A binder for this actinomycete PIN-domain nucleic acid-binding protein faces two kinds of chemistry: exposed backbone that needs hydrogen-bond partners, and nonpolar helical surface bordered by charges. Every structure and binding outcome here is a computational prediction, not a measurement.

Target sequence: MLDAEWISKHRSPDFDYLQAFAHYESRLVADRKNRGECGVLAMGQIYRCEVVLDDATPRAIAKEQGIRVTATVPLLCEAIRAKQLTSVMVESLVDNLLEGKYYLPFGRGGFRRHVLEHGLLDWEDLHD

Starting binder, an 86-residue miniprotein: EEEEERSGVFLLKRGKKPIAFGFLGANEEEGVEAVKEILEEYEKEAKNVKSPEEKREVFFKLFKKHSKKHPEYAREFLEFFLFLLN

Folding the sequences together gives this model.
């Protein structure tokens, strides 16, 4: 059974949260795709939690606001370093994301080059 | 009539400070149910599996199966799994 204590869906009527949400919505000049990111930024601002954002603009806003930010690719790299996943598994997972609708800053087969070039992993991390 | 097309931010806790991420897909209720389905299958298939490597293979297989079925939620599937590993 899924343990609900480690996951909760957040919907807040708090005025401060809704006000922050509207602020980020105006800054992102967002279509409907960016509303999840606005909610995530508002969560980070109001509740001081770490946030997961992949797009450059909301990430820059998070850093500007002093919100702790991570992203999908860094989380995958952490899993490789921790030996929770192999680099081969992660390459396949990432290519699966790229086949879908999800944007990443590299194309299919580009994970290894990307993480090496950006210092996210070294060569020893990729020899698993 | 839809009240809200896209929204949803989740707090995940695993002995650490909460981390927030949001659904980018169309229907958060549908996305939550899809994630629950894959995690329930994982718990059933991994119930008698002892090694961490075998557990990862079970999830990897389920991730590929469900991501083809619901590519719009693949990121959410992956991120929930990563948090479960932590």
């Amino acid at each position: 059974m899924l343990d609900a204590e480690w996951i909760s869906k957040h919907r807040s009527p708090d005025f401060d949260y809704l006000q922050a949400f509207a602020h980020y919505e105006s800054r992102l000049v967002a279509d409907r795709k960016n509303r999840g990111e606005c909610g995530v930024l508002a969560m980070g601002q109001i509740y001081r939690c770490e946030v997961v954002l992949d797009d450059a603009t909301p990430r820059a806003i998070a850093k500007e606001q002093g919100i702790r930010v991570t992203a999908t690719v860094p989380l995958l790299c952490e899993a490789i370093r921790a030996k929770q996943l192999t680099s081969v598994m992660v390459e396949s997972l990432v290519d699966n994301l790229l086949e879908g609708k999800y944007y990443l800053p590299f194309g299919r087969g580009g994970f290894r080059r990307h993480v090496l070039e950006h210092g996210l992993l070294d060569w020893e991390d990729l020899h698993d | 009539e839809e009240e809200e097309e896209r929204s949803g931010v989740f707090l995940l806790k695993r002995g650490k400070k909460p981390i927030a991420f949001g659904f980018l897909g169309a229907n958060e209720e549908e996305g939550v149910e899809a994630v629950k389905e894959i995690l329930e299958e994982y718990e059933k298939e991994a119930k008698n599996v002892k090694s961490p490597e075998e557990k990862r293979e079970v999830f990897f297989k389920l991730f590929k199966k469900h991501s083809k079925k619901h590519p719009e939620y693949a990121r959410e599937f992956l991120e929930f799994f990563l948090f479960l590993l932590n």

Initially, the binder's two strands pair with the target backbone around Trp6 and Glu50, while its second and third helices cover target Leu76, Met89 and Leu93. Each design makes replacements in the best binder so far, the template, and is compared with it.

## Design 1

The replacements p.Lys36Leu and p.Phe81Val are disfavored by the calculation. In helix 1, leucine touches target Leu2 just as lysine did. In helix 3, the smaller valine loses phenylalanine's marginal contact with target Leu85. These modest changes do not clearly explain the result.

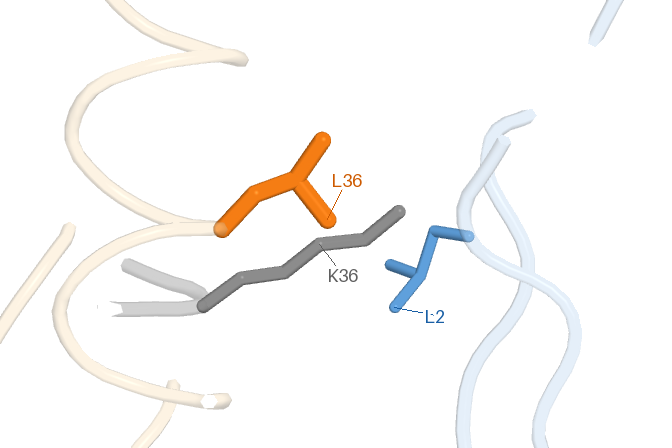
Replacement p.Lys36Leu beside target Leu2, with the old side chain gray, the new one orange and target residues blue. Throughout, dashed lines are the polar contacts of just the one model drawn; some don't hold up in repeat predictions, and the text doesn't count them.

## Design 2

Combining p.Lys36Glu with p.Leu85Met is superior by the score, and this becomes the template. Glu36 reaches target Met1 as well as Leu2, and binder Phe10 and Val35 also settle against Leu2. Met85 only grazes target Gln84 and Leu85, so the benefit may come from enclosing the target's N-terminus.

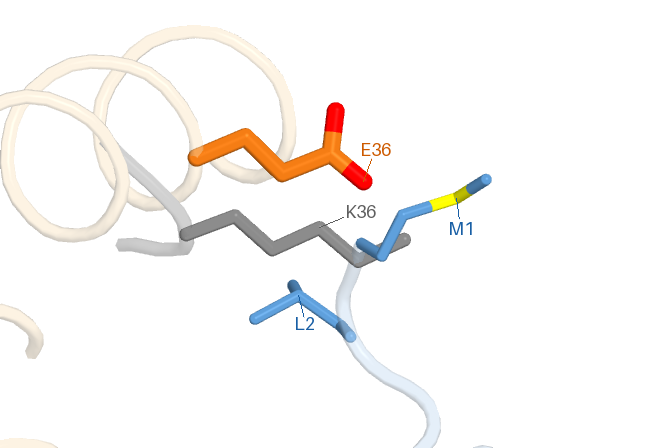
Replacement p.Lys36Glu with target Met1 and Leu2.

## Design 3

Together, p.Arg6Glu and p.Arg75Lys are predicted to be damaging. Loop residue 6, previously unengaged, forms a salt bridge with target Lys9, and Lys75 in helix 3 still meets target Tyr102. However, binder Leu24 leaves that tyrosine and Val35 leaves target Leu2. An added ion pair need not repay lost packing.

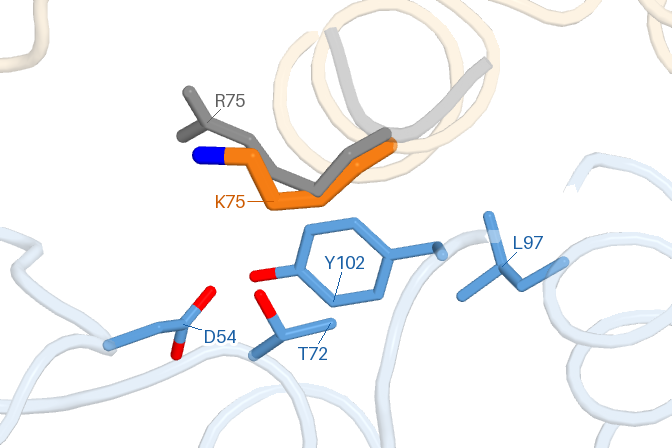
Replacement p.Arg75Lys near target Asp54, Thr72, Leu97 and Tyr102.

## Design 4

The calculation disfavors p.Gly22Ala, p.Arg56Ile and p.Lys64Glu as a set. Ala22, in strand 2, merely brushes target Val40. In helix 2, Ile56 keeps arginine's packing on target Leu85 and Met89 but cannot hydrogen-bond to the Lys83 backbone, while Glu64 loses a faint contact with target Asn96. Both binder strands also shed packing, which may contribute.

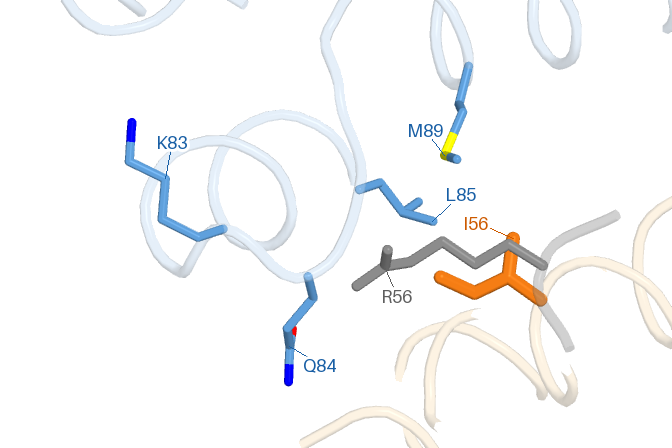
Replacement p.Arg56Ile with target Lys83, Gln84, Leu85 and Met89.

## Design 5

With p.Leu12Pro, p.Phe60Glu and p.Phe63Met, the binder is inferior by the score. Proline, lacking an amide hydrogen, generally suits strands poorly, and here largely releases target Trp6 and Ile7. In helix 2, Glu60 hydrogen-bonds to target Ser92 but abandons Leu93, while Met63 keeps Leu93 and loses Asn96. Reduced nonpolar coverage is a plausible cause.

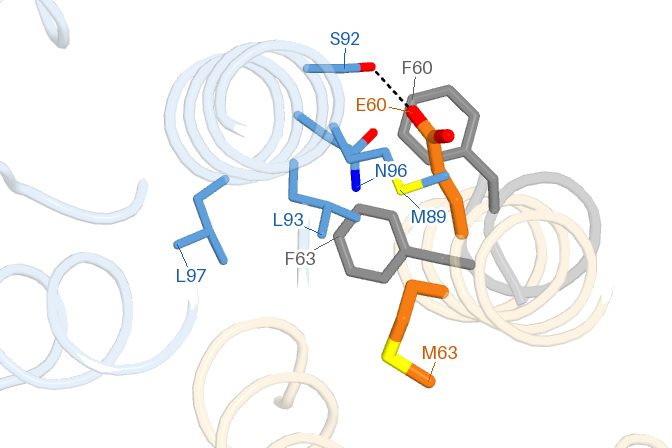
Replacements p.Phe60Glu and p.Phe63Met opposite target Met89, Ser92, Leu93, Asn96 and Leu97.

## Design 6

The pair p.Leu78Met and p.Asn86Gln is disfavored by the calculation. Met78, in helix 3, retains leucine's contacts with target Leu76, Leu93 and Leu97 and adds Thr72, which binder Glu79 stops packing against. Terminal Gln86 loses asparagine's hydrogen bond to target Gln84. Either that loss or methionine's greater flexibility could be responsible.

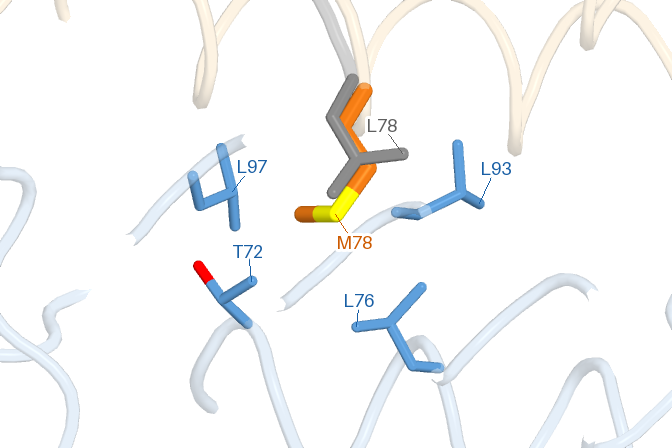
Replacement p.Leu78Met among target Thr72, Leu76, Leu93 and Leu97.

## Design 7

Introducing p.Ala20Lys and p.Arg56Tyr leaves the score essentially unchanged, so the template stays. The binder shifts: Lys20, in strand 2, forms salt bridges with target Glu50 and Glu78 but forfeits alanine's backbone pairing and its contact with target Met43. Binder Phe21 takes over part of that role, and Tyr56 reaches target Leu93. Gains and losses apparently cancel.

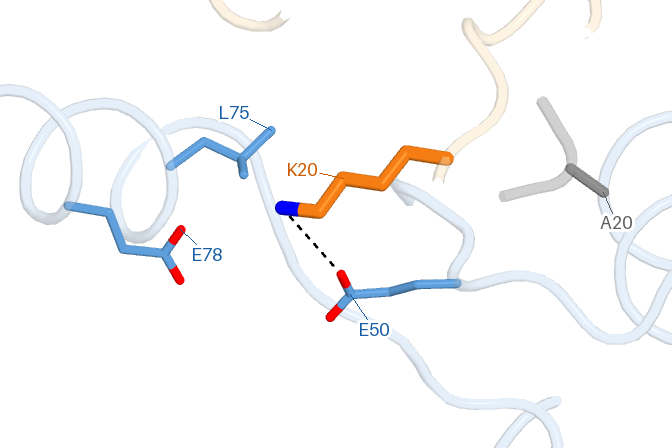
Replacement p.Ala20Lys with target Glu50, Leu75 and Glu78, the old binder superposed on the new pose.

## Design 8

A damaging effect is predicted for p.Arg14Gln with p.Val32Tyr. Neutral glutamine cannot maintain the loop's salt bridge to target Glu78. In helix 1, Tyr32 rests on target Lys9 instead of Leu2, and binder Glu36 loses target Met1. Both the missing charge and a looser hold on the N-terminus may matter.

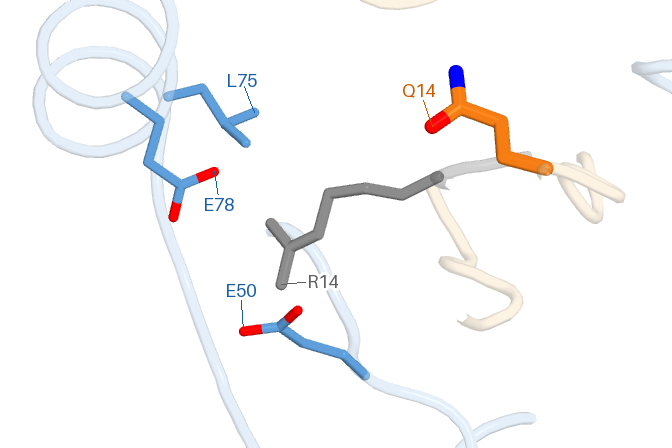
Replacement p.Arg14Gln near target Glu50, Leu75 and Glu78.

## Design 9

The combination p.Phe21Glu, p.Phe63Gln and p.Glu79Gln scores as inferior. Gln79 removes a like-charge encounter with target Asp54 and keeps the hydrogen bond to Thr72. However, Glu21 now sets a carboxylate against target Val52, and Gln63 an amide against target Leu93. The cost of stripping water from these polar groups probably outweighs that relief.

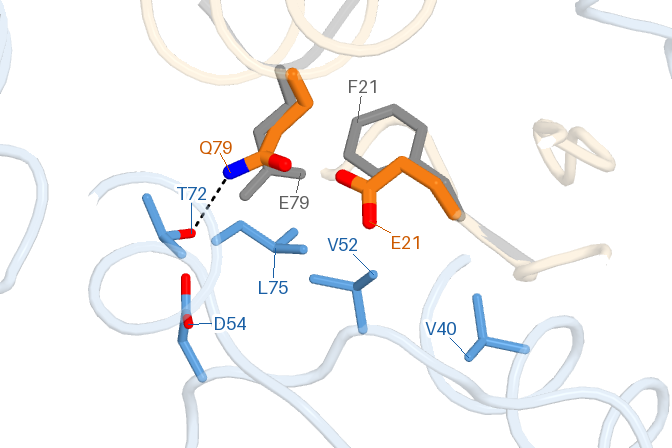
Replacements p.Glu79Gln and p.Phe21Glu with target Val40, Val52, Asp54, Thr72 and Leu75.

## Design 10

The replacements p.Ser7Glu and p.Leu78Trp are strongly disfavored, and the calculation finds no reliable binding arrangement. Loop residue Ser7 scarcely touched the target, whereas Leu78 nestled among target Leu76, Leu93 and Leu97. Crowding by tryptophan is the likelier explanation, although no new contacts can be examined.

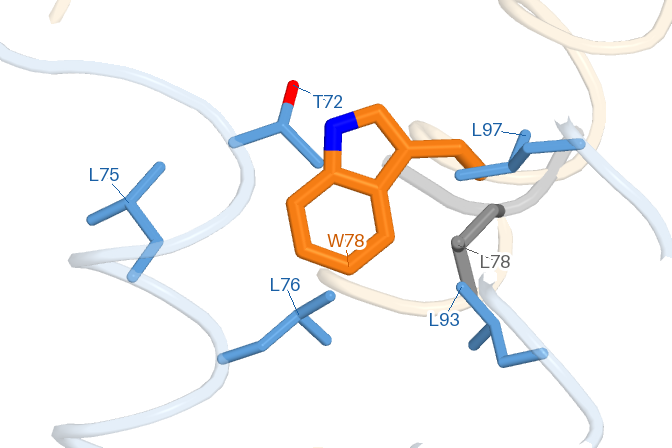
Replacement p.Leu78Trp with target Thr72, Leu75, Leu76, Leu93 and Leu97.

## Design 11

Pairing p.Glu4Asn with p.Ala26Pro is predicted to be advantageous, and both enter the template. Residue 4 has no persistent target contact before or after, and residue 26 loses a slight touch on target Lys33. Contacts do not explain the gain, though proline may stiffen its loop.

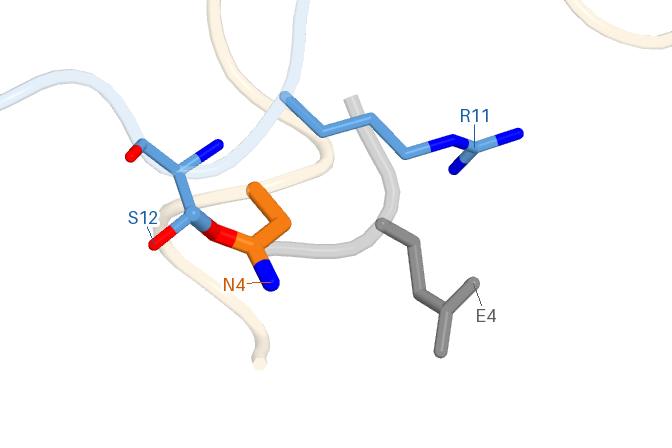
Replacement p.Glu4Asn near target Arg11 and Ser12, the old binder superposed on the new pose.

## Design 12

The design carrying p.Phe10Arg and p.Glu28Asp is far inferior by the score. In strand 1, phenylalanine lay against target Leu2, Ile7 and Lys9, whereas arginine meets only Trp6. The shorter Asp28, in helix 1, loses the salt bridge to target Lys9. The binder shifts and its Val9 unpairs from target His10, suggesting that the strand has lost an anchor.

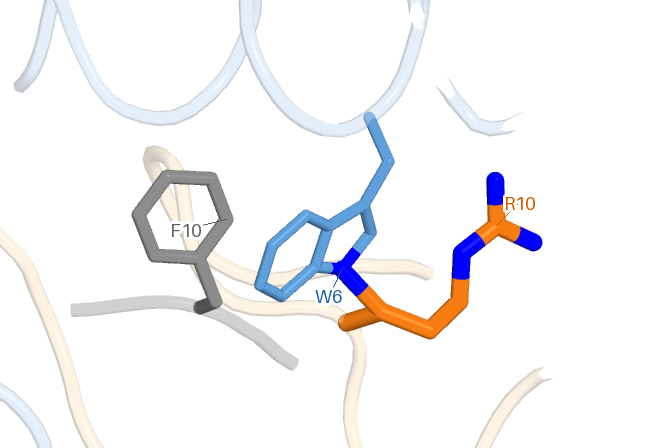
Replacement p.Phe10Arg beside target Trp6, the old binder superposed on the new pose.

## Design 13

The calculation favors p.Gly22Pro with p.Arg56Gly, giving a new template. Where glycine barely reached the target, the proline ring packs against Gly36, Glu37 and Val40. Gly56 gives up most of arginine's contact with target Leu85 and Met89, but binder Pro52 and Met85 engage target Gln84, and Phe81 engages target Leu85. One replacement may fill a hollow while the other makes room.

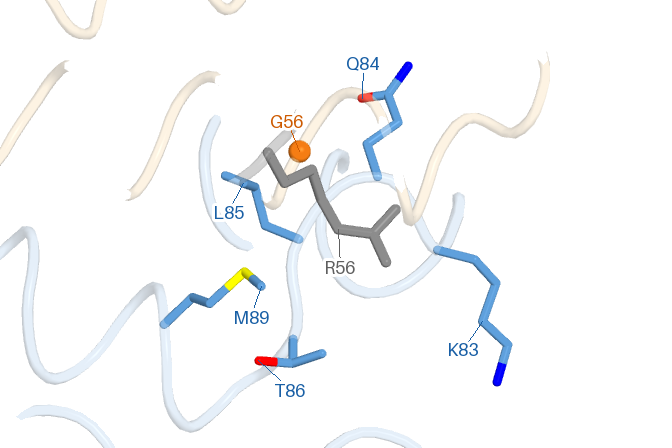
Replacement p.Arg56Gly near target Lys83, Gln84, Leu85, Thr86 and Met89.

## Design 14

The set p.Ser7Val, p.Glu28Gln and p.Leu82Phe is predicted to be tolerated, without displacing the template. Val7 finds target Phe21, Gln28 releases target Lys9, and Phe82 in helix 3 covers target Leu75 and Leu76 as leucine did. The neutral result hints that residue 10 mattered more than residue 28 in design 12.

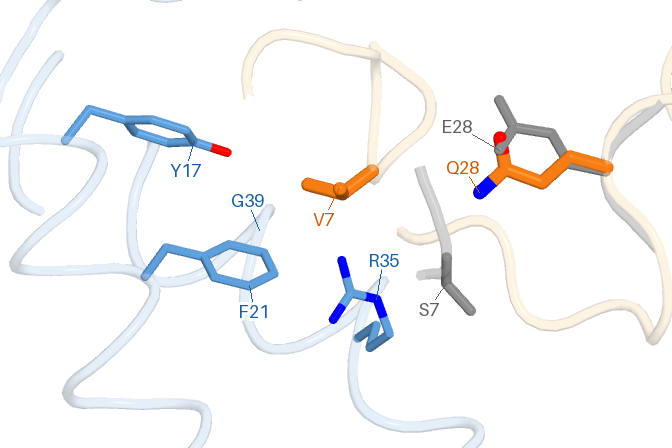
Replacements p.Ser7Val and p.Glu28Gln with target Tyr17, Phe21, Arg35 and Gly39, the old binder superposed on the new pose.

## Design 15

The score hardly moves with p.Ser7Asn and p.Glu79Ile, and neither is kept. Asn7 remains peripheral, grazing target Lys9. Ile79 trades a hydrogen bond to target Thr72 for packing and removes the repulsion from target Asp54, which binder Arg75 now bridges. Lost contacts at target Tyr102 and Leu85 may offset this.

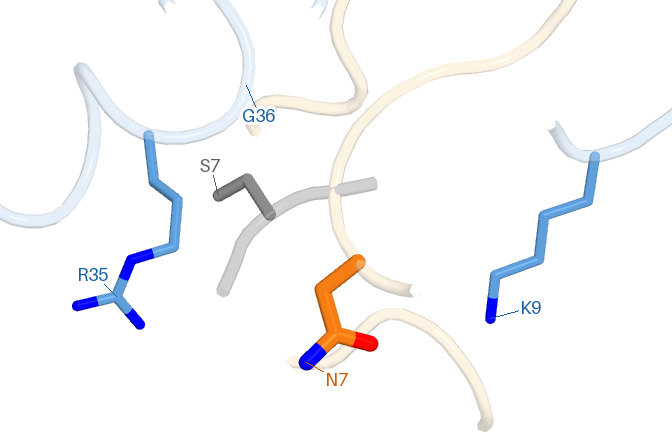
Replacement p.Ser7Asn near target Lys9, Arg35 and Gly36.

## Design 16

The calculation is indifferent to p.Glu1Asp with p.Ile19Leu, so the template stands. Residue 1 stays clear of the target. In strand 2, leucine packs on target Glu50 and Val52 like its isomer, suggesting that branching matters little here.

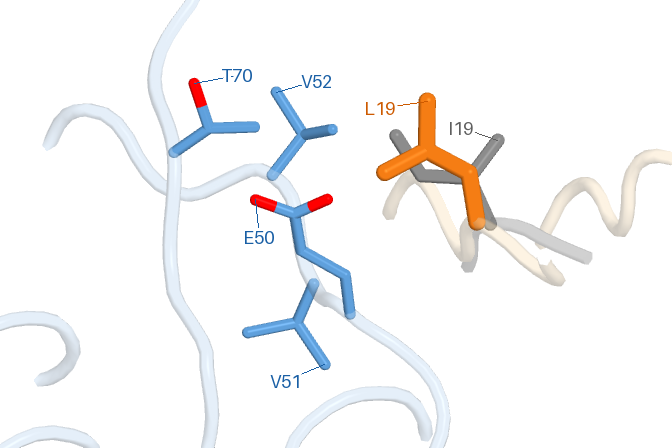
Replacement p.Ile19Leu with target Glu50, Val51, Val52 and Thr70.

## Design 17

Jointly, p.Phe60Leu, p.Arg75Met and p.Asn86Met are predicted to be tolerated but are not adopted. Leu60 loses target Met89 yet still covers Leu93, unlike the earlier glutamate. Met75 keeps target Tyr102 and adds Leu97, while Met86 drops a weak contact with target Gln84. Nonpolar character may matter more than aromaticity at position 60.

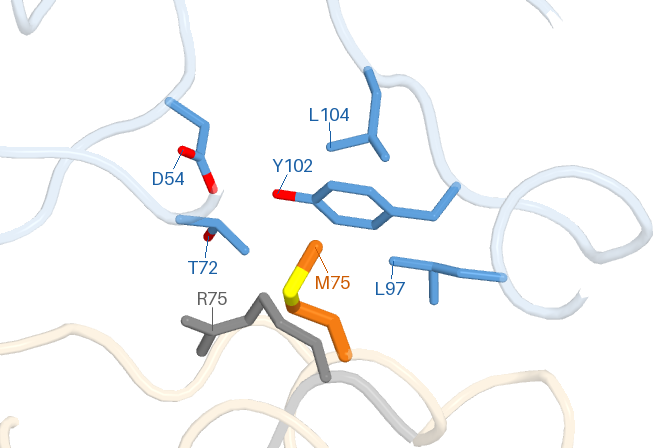
Replacement p.Arg75Met among target Asp54, Thr72, Leu97, Tyr102 and Leu104.

## Design 18

Applying p.Glu1Asp, p.Glu5Asn and p.Leu39Ala yields a binder superior by the score, and all are kept. Asp1 remains unengaged, but loop residue 5 gains a backbone hydrogen bond to target Arg35. In helix 1, the smaller Ala39 still touches target Leu2. Binder Ala20, Phe21 and Pro22 add packing on target Val40, Leu75 and Val52, respectively, suggesting a better-seated strand 2.

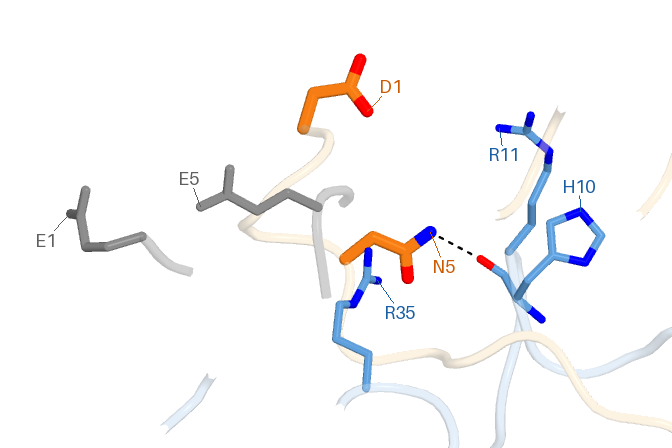
Replacements p.Glu5Asn and p.Glu1Asp near target His10, Arg11 and Arg35, the old binder superposed on the new pose.

## The resulting binder

Design 18 is the best overall, far superior to the start by the score, with a confidently predicted interface. It accumulates the replacements of designs 2, 11, 13 and 18.

Final sequence: DEENNRSGVFLLKRGKKPIAFPFLGPNEEEGVEAVEEIAEEYEKEAKNVKSPEEKGEVFFKLFKKHSKKHPEYAREFLEFFLFLMN

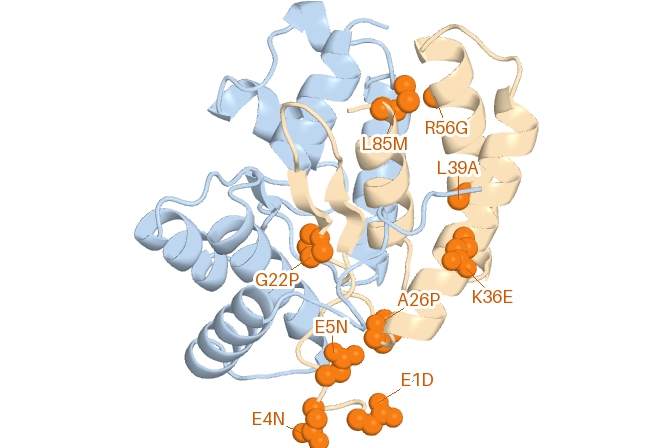
The final complex, with the target pale blue, the binder pale orange and side chains that differ from the start as orange spheres.

## What the target asks of a binder

Because replacements always came in groups, individual preferences remain inferences. The predictions favor nonpolar strands with their backbone pairing intact. Binder Phe10 and Leu12 cover target Met43, while Ala20 pairs with target Glu50 and Val52. Beside it, position 19 takes isoleucine or leucine, position 21 an aromatic ring, and position 22 a compact proline against target Gly36 and Val40.

On the helices, the predictions favor phenylalanine or leucine at binder positions 60 and 82 and phenylalanine at 63, covering target Leu75, Leu76 and Leu93. Leucine suits position 78, and glycine at 56 accompanies added contact around target Gln84. Binder position 75 accepts arginine or methionine against target Tyr102.

The calculations discourage charge at binder positions 10, 21 and 60, proline at 12, a polar residue at 63, tryptophan at 78, and new salt bridges gained at the expense of packing.